The binder covered two neighboring patches on its target, a bacterial putative zinc ribbon domain-containing protein. One was a helical face with acidic side chains at one end and a proline and histidine toward the other; the second was a group of loops presenting cysteine, methionine and tyrosine.

Target sequence: MDTKICQSCAMPMEDVSLMGTNLDGSKNEDYCTYCFQKGEFTSEVTMEEMIEICVPHMVQGGMEESEARKYISNILPTLKAWKDK

Starting binder: NLRLIIRILKRKLRINARGIVRRTLRRIMRLRRRRRRRTRLTREEEEEEERRLYEMMMRIYLAWMDFFLEFIMNKNEEFFEKLLKKLLKKLKKQ

Here is the predicted structure of the unmutated complex.
Amino acid sequence: MDTKICQSCAMPMEDVSLMGTNLDGSKNEDYCTYCFQKGEFTSEVTMEEMIEICVPHMVQGGMEESEARKYISNILPTLKAWKDK
Amino acid sequence: NLRLIIRILKRKLRINARGIVRRTLRRIMRLRRRRRRRTRLTREEEEEEERRLYEMMMRIYLAWMDFFLEFIMNKNEEFFEKLLKKLLKKLKKQ
């Protein structure tokens, strides 16, 4: 259960197949394959937009919408893609 | 036949995913309209970006559904007990 989470969308990456790829084809342990391929993000989204992307699948998994929104809004700012550099 | 049940659930989740993802995409497009008055992109470039976003959102949503299905399927006593023990250890350390 000690899984890395995607630093963009917070998805658990339980095995290497879920990890994204760098430009040279090696695995990227920071971002999942759906967010990061060939060394770049697959789509340019803002943090506000990523919150909207994440909420529906948390709700489908059983979380109440306001709870899901609060949880995701608290998590994303701590991730590498969204925190100030 | 647990594998058959999983296959049926995955199919149902994929059907539902299209509607949910399209609704979410419309919300994102509303957010973008609020923040953009001028567009540097052509109409064709905007449509391609929207397609990429839709594809990313569908893949993320379906991957999360696969994760939830695996969690439910593996909520046998062994896996569930390991998860609870890890959560309890975290709470004690706080």
């Amino acid at each position: 259960m000690d899984t890395k989470i995607c630093q963009s969308c917070a998805m658990p990456m339980e095995d290497v197949s879920l990890m994204g790829t760098n430009l040279d084809g090696s695995k990227n342990e920071d971002y999942c394959t759906y967010c990061f391929q060939k060394g770049e993000f697959t789509s340019e989204v803002t943090m506000e937009e990523m919150i909207e992307i994440c909420v529906p699948h948390m709700v489908q998994g059983g979380m109440e919408e306001s709870e899901a929104r609060k949880y995701i809004s608290n998590i994303l700012p701590t991730l590498k893609a969204w925190k100030d550099k | 036949n647990l594998r058959l049940i999983i296959r049926i659930l995955k199919r149902k989740l994929r059907i539902n995913a299209r509607g949910i993802v399209r609704r979410t995409l419309r919300r994102i497009m509303r957010l973008r309209r609020r923040r953009r008055r001028r567009t540097r992109l052509t109409r064709e470039e905007e449509e391609e970006e929207e397609r990429r976003l839709y594809e990313m959102m569908m893949r993320i949503y379906l991957a999360w559904m696969d994760f939830f299905l695996e969690f439910i399927m593996n909520k046998n006593e062994e896996f569930f007990e390991k998860l609870l023990k890890k959560l309890l250890k975290k709470l004690k350390k706080q």

The binder laid two helices across this surface, the first along target E48 to P56, the second over target M11, Y34 and H57. All structures and binding changes here were computed by a model that judged each interface, and none was measured.

## Mutant 1

R59→Y + A63→I changed two second-helix residues that lay against target Y34, with A63 also touching target M11. According to the model, the pair sharply decreased binding. No reliable complex emerged, so neither mutation could be singled out, though a branched isoleucine may not fit where alanine sat.

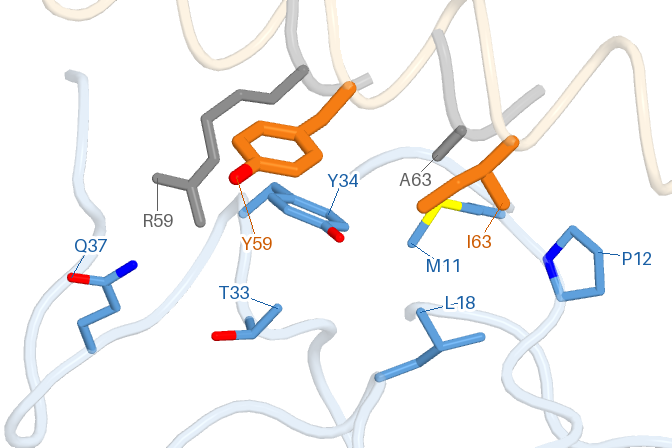
R59→Y and A63→I near target M11 and Y34, with old side chains gray, new ones orange and target residues blue. These views use one predicted model apiece and draw its polar contacts as dashes; only those that persist from model to model count as bonds in the text.

## Mutant 2

F79→E + L87→M + K90→A altered the far end of the second helix, where none had a steady target contact. The mutant was predicted to bind about as well as the starting design, which stayed. Binder M87 only grazed target Q60, suggesting this stretch contributed little.

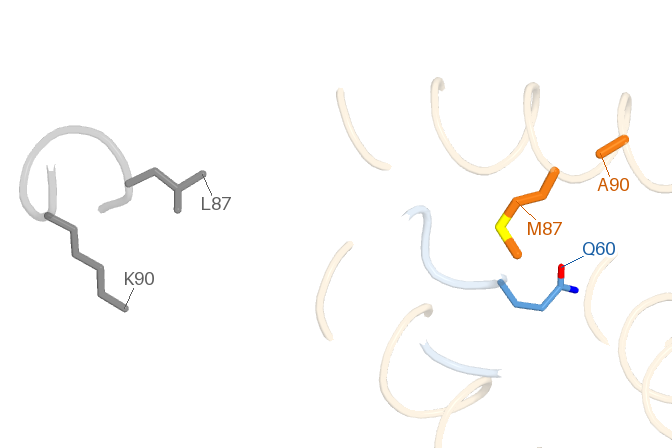
L87→M and K90→A near target Q60, with the old binder overlaid on the new pose.

## Mutant 3

In L53→Q + M57→W + F67→L, binder L53 had brushed target S43, V45 and I53, M57 had rested on target I53, and F67 on target P12 and E14. Predicted recognition was far poorer. The model could not settle on a pose; crowding by tryptophan was one possible cause.

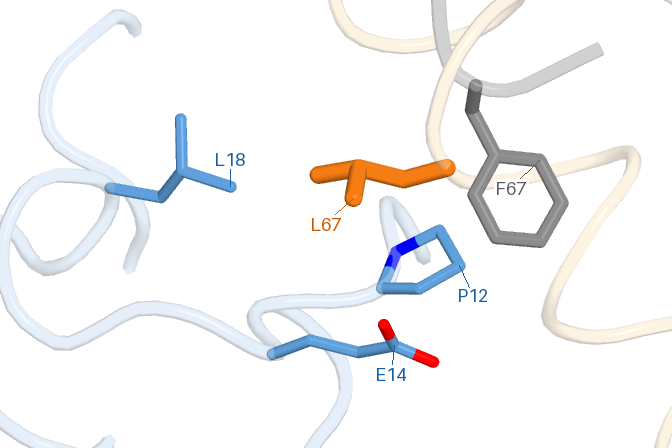
F67→L beside target P12, E14 and L18.

## Mutant 4

M57→L + R59→E + Y61→F replaced residues touching, respectively, target I53, target Y34, and target P56, H57 and Q60. Modelled binding strength seemed lower than for the start. Binder F61 lost target P56, and binder M56, I60 and M65 each lost a contact, suggesting looser seating of the second helix with no clear culprit.

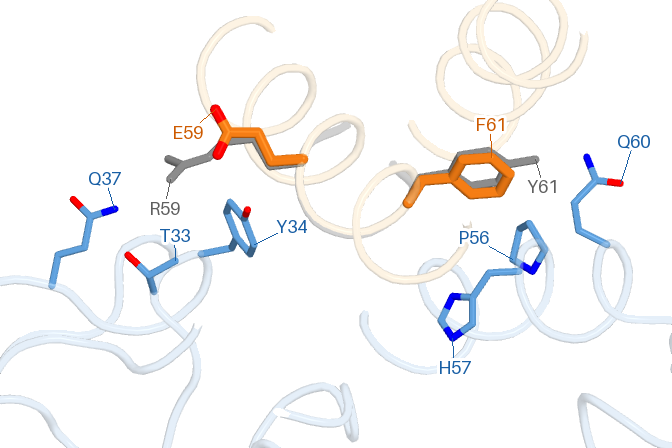
Y61→F and R59→E with target Y34, P56, H57 and Q60.

## Mutant 5

I20→R + Y61→R put charges on two residues that met target P56, one from each helix. The complex was expected to form less readily. Binder R61 hydrogen-bonded to target Q60 and kept H57, but neither arginine held P56. A proline ring probably suits nonpolar neighbors better.

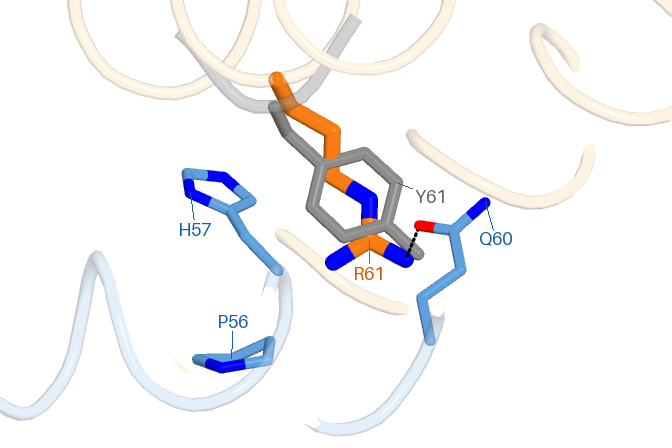
Y61→R beside target P56, H57 and Q60.

## Mutant 6

L13→V + T24→A trimmed the first helix, where L13 had skimmed target Q60 and T24 had pressed on target E52. According to the model, this increased binding, and it became the best design so far. Both new residues made little or no contact, but binder I28 gained target E52 and binder I60 gained target I53. Smaller side chains may have let the helices settle closer.

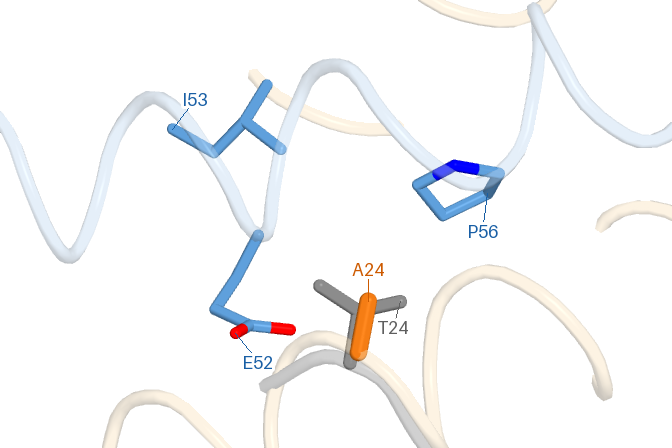
T24→A near target E52, I53 and P56.

## Mutant 7

M56→F + M73→E changed one residue touching target S43 and one away from the interface. This was about as good a predicted binder as the best design so far, and was not kept. Binder F56 added target C35, M50 and I53, while binder L31 lost target E48. Extra contact brought no evident gain.

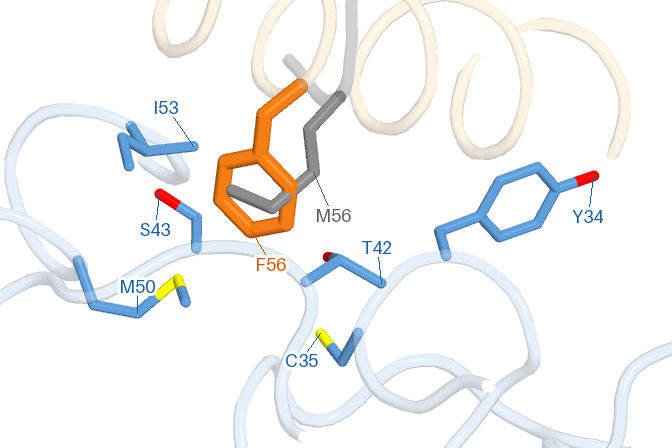
M56→F among target C35, S43, M50 and I53.

## Mutant 8

In R35→E + A63→L + F68→V, binder R35 had formed a salt bridge with target E49, A63 had sat against target M11 and Y34, and F68 had covered target G61. Recognition was much poorer in the model. Binder E35 now faced the like-charged target E48, V68 lost contact, and L63 extended to target L18. Repulsion was a plausible cause, as was enlarging position 63, a feature shared with mutant 1.

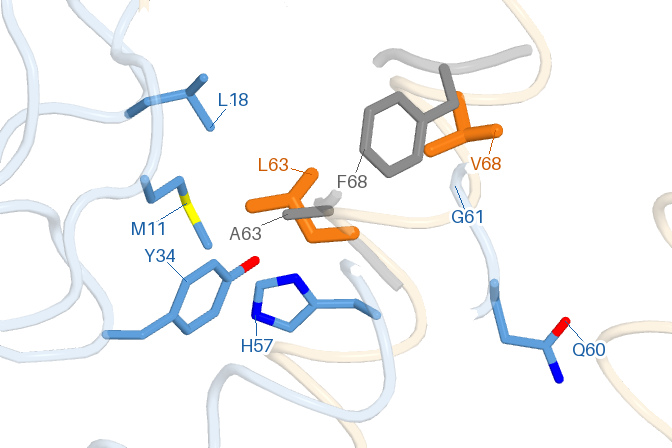
A63→L and F68→V with target M11, L18, Y34 and G61.

## Mutant 9

M57→Q + F67→Y + M73→E involved the binder's contacts with target I53 (M57) and E14 (F67), plus the noncontacting M73. Predicted binding strength seemed level with the best design so far, so nothing carried forward. Binder Q57 still lay on target I53, and Y67 touched target P12 and E14. Similar shapes probably preserved the fit.

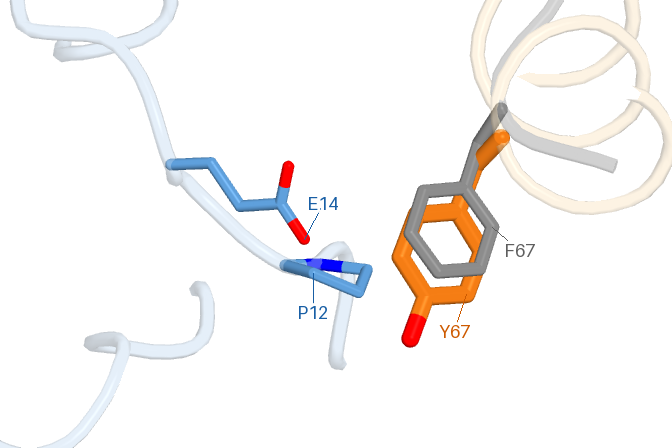
F67→Y beside target P12 and E14.

## Mutant 10

R34→M + R59→H + F68→N replaced a noncontacting arginine, the arginine on target Y34 and the ring over target G61. The complex was expected to form about as readily, and the mutant was set aside. Binder H59 kept target Y34, while N68 only brushed target H57 and G61. Apparently the ring at 68 was dispensable.

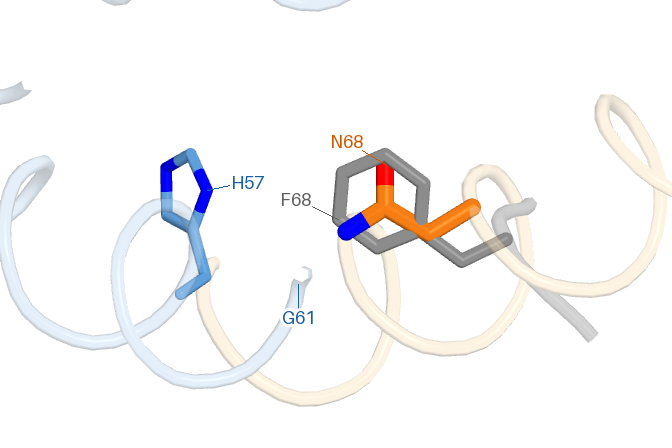
F68→N near target H57 and G61.

## Mutant 11

R43→E + Y61→F + W64→M changed the noncontacting R43 and two central aromatics. Binder Y61 had lain on target P56, H57 and Q60, while W64 had spanned target A10, M11 and P12 and hydrogen-bonded to H57. The model indicated increased binding, making this the best design so far.

Binder F61 kept all three partners, and M64 held target M11, P12 and H57 without the hydrogen bond. Flexible methionine may fit this spot more easily, but credit could not be divided, and Y61→F had also appeared in the weaker mutant 4.

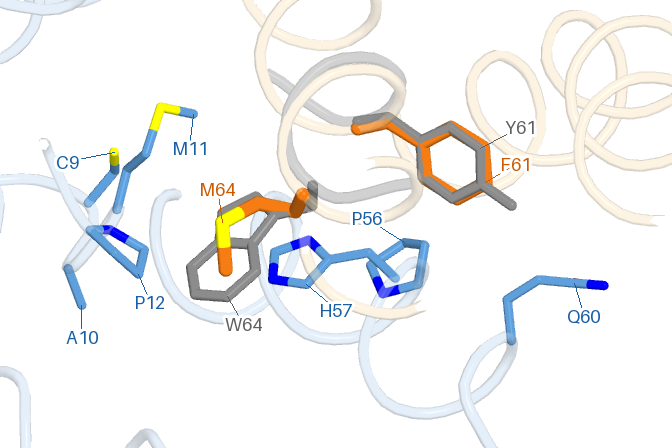
W64→M and Y61→F with target M11, P12, P56, H57 and Q60.

## Mutant 12

In E49→S + L53→I + F67→Q, binder E49 had grazed target E44, L53 had lightly touched target S43, V45 and I53, and F67 had rested on target P12. The mutant was a worse predicted binder than the best design so far. Binder I53 met target V45 and Q67 hydrogen-bonded to the target P12 backbone, but binder I60 lost target I53. The new bond may have been a poor trade for aromatic packing.

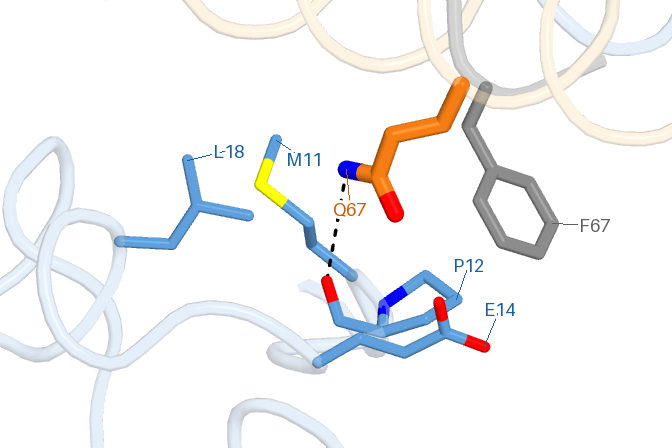
F67→Q near target M11, P12 and E14.

## Mutant 13

M56→F + M64→A + F68→Y altered residues on target Y34 and S43 (M56), M11, P12 and H57 (M64), and G61 (F68). Computed recognition was far poorer. Binder A64 kept only target H57, Y68 moved onto target P12 and M58, and binder I60 lost target C9 and I53. With F56 tolerated earlier, a gap left at 64 was the likeliest explanation.

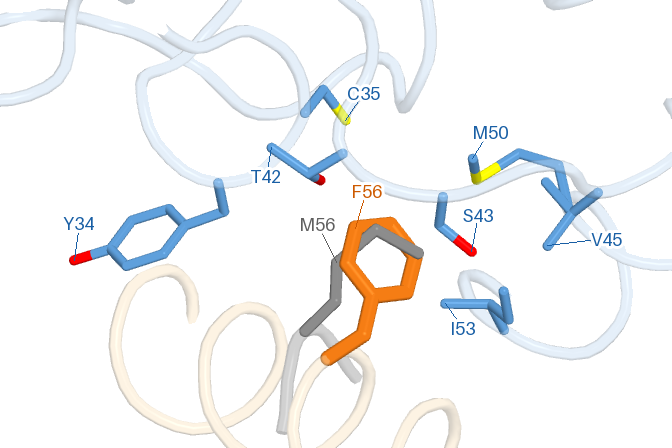
M56→F among target Y34, C35, S43, M50 and I53.

## Mutant 14

In I28→E + R32→E + F68→L, binder I28 had nestled against target E49, E52 and I53, and F68 against target G61. Binder R32 had made a salt bridge to target E49 and a hydrogen bond to the target E44 backbone. Predicted binding strength fell far below the best design so far. No dependable pose remained, probably because two new acids faced an acidic patch.

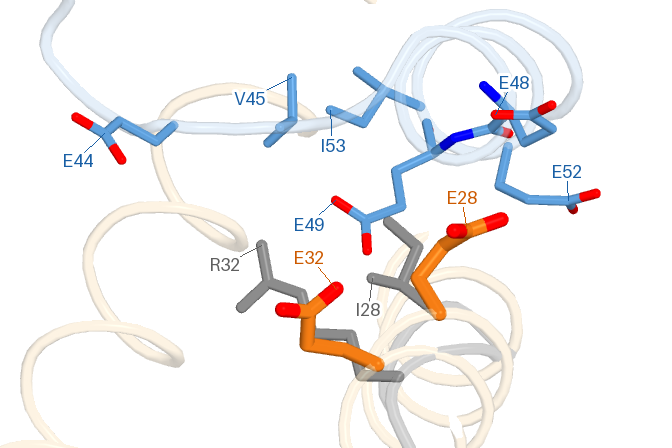
I28→E and R32→E, overlaid on the earlier pose, near target E44, E49, E52 and I53.

## Mutant 15

I20→K + R59→P + F61→P replaced residues on target Q60 (I20), Y34 (R59), and P56, H57 and Q60 (F61). The complex was expected to form much less readily, and the model found no convincing arrangement. Proline lacks the backbone NH a helix needs, so two likely disrupted the second helix.

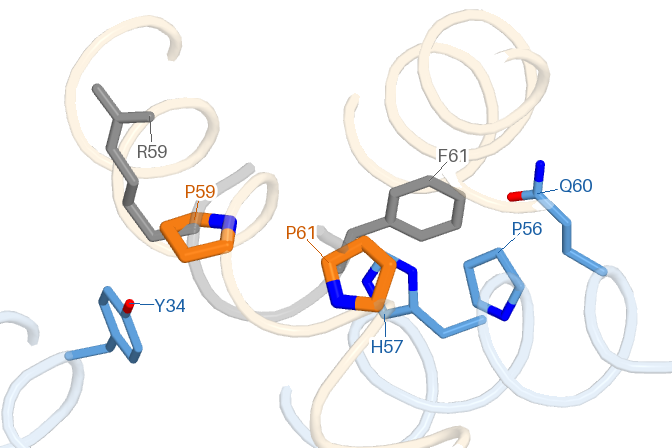
F61→P and R59→P with target Y34, P56, H57 and Q60.

## Mutant 16

I28→K + R32→H + E49→W revisited the binder's isoleucine on target E49, E52 and I53 and its arginine on target E44 and E49, plus its glutamate skimming target E44. According to the model, binding decreased greatly, leaving the pose uncertain. Together with mutant 14, this suggested that nonpolar packing at 28, arginine's reach at 32, or both mattered.

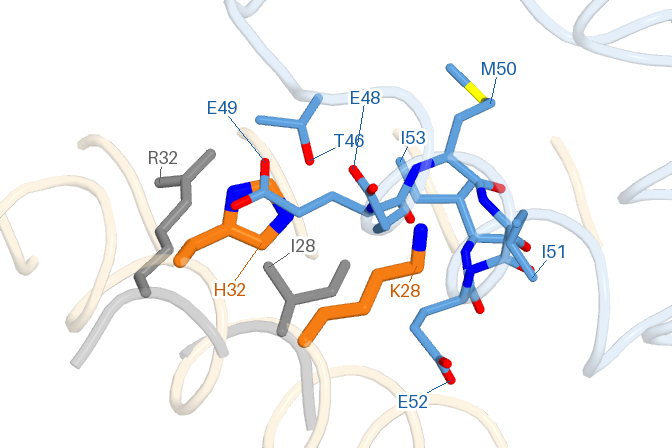
I28→K and R32→H, overlaid on the earlier pose, near target E49, E52 and I53.

## Mutant 17

F61→L + M65→Q + F67→V changed the two residues sharing target H57 and Q60, and the ring on target P12. The mutant was a far worse predicted binder than the best design so far. Both L61 and Q65 lost target H57, and the binder shifted, pulling its I28 off target I53. Packing around that histidine may have held the pose in place.

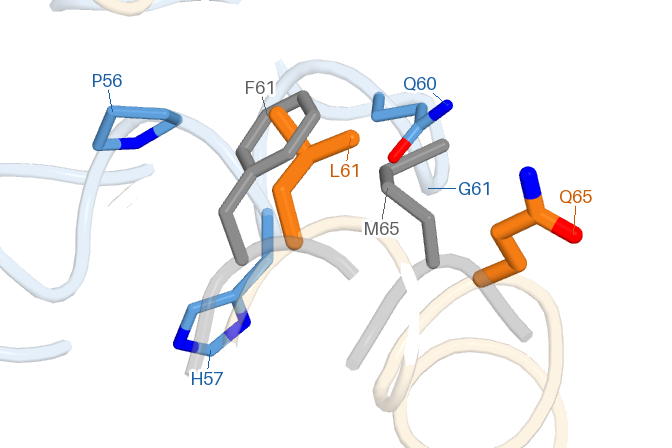
F61→L and M65→Q with target P56, H57, Q60 and G61.

## Mutant 18

N1→S + R59→K swapped the binder's noncontacting first residue and its arginine on target Y34. Predicted recognition was essentially intact, and the best design so far stayed. Binder K59 kept target Y34, presumably because lysine offers a similar long stalk.

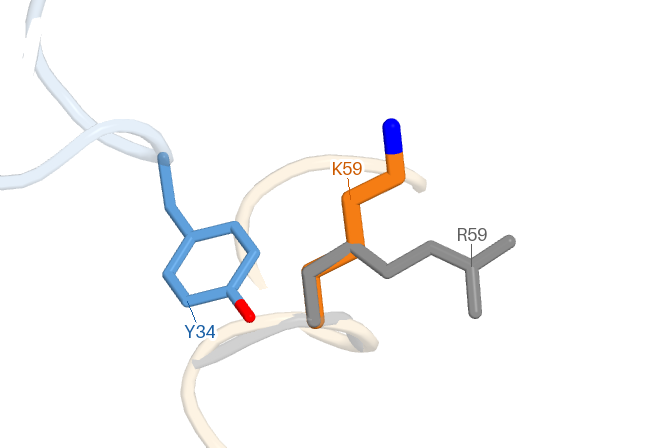
R59→K beside target Y34.

## Mutant 19

M57→Q + M64→W + F79→T changed methionines on target I53 (M57) and on target M11, P12 and H57 (M64), plus the noncontacting F79. Modelled binding strength seemed lower than for the best design so far. Binder W64 regained its hydrogen bond to target H57, but binder I60 lost target I53. Since Q57 and a change at 79 had been tolerated earlier, this hinted, without proof, that methionine suited 64 better.

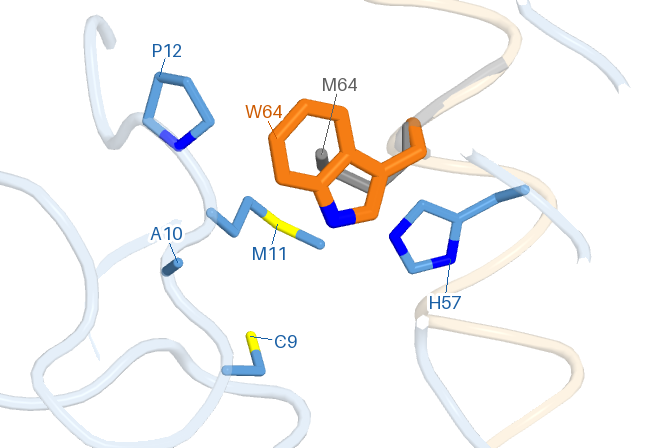
M64→W with target M11, P12 and H57.

## What the predictions favored

Mutant 11 was the overall best, carrying L13→V + T24→A + R43→E + Y61→F + W64→M, with a confidently modelled interface and better predicted binding than the start.

Final binder: NLRLIIRILKRKVRINARGIVRRALRRIMRLRRRRRRRTRLTEEEEEEEERRLYEMMMRIFLAMMDFFLEFIMNKNEEFFEKLLKKLLKKLKKQ

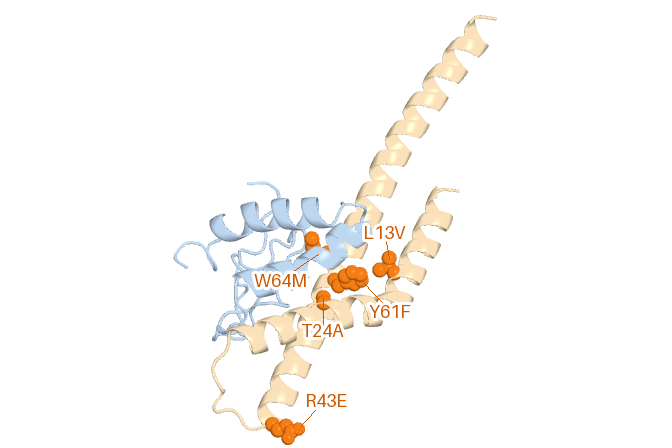
The final complex, target pale blue and binder pale orange, with side chains that differ from the start as orange spheres.

On the first helix, the predictions favored nonpolar I28 against target I53, with R27, R32 and R35 pairing with target E49 and E52. Small alanine at 24 and uncharged isoleucine at 20 went with the better designs.

On the second helix, they favored I60 and a small A63 against target M11 and Y34, an aromatic at 61 over target P56 and H57, methionines at 64 and 65 around H57, and an aromatic at 67 on target P12. There was some latitude at binder 56, 57, 59 and 68, and more at the distant end of that helix.

The changes to avoid were acids facing the target's glutamates, charges at 20 or 28, bulk at 63, alanine at 64 and prolines within the helix. Because mutations always came in groups, each preference remained an inference, but preserving nonpolar packing generally fared better than adding a hydrogen bond.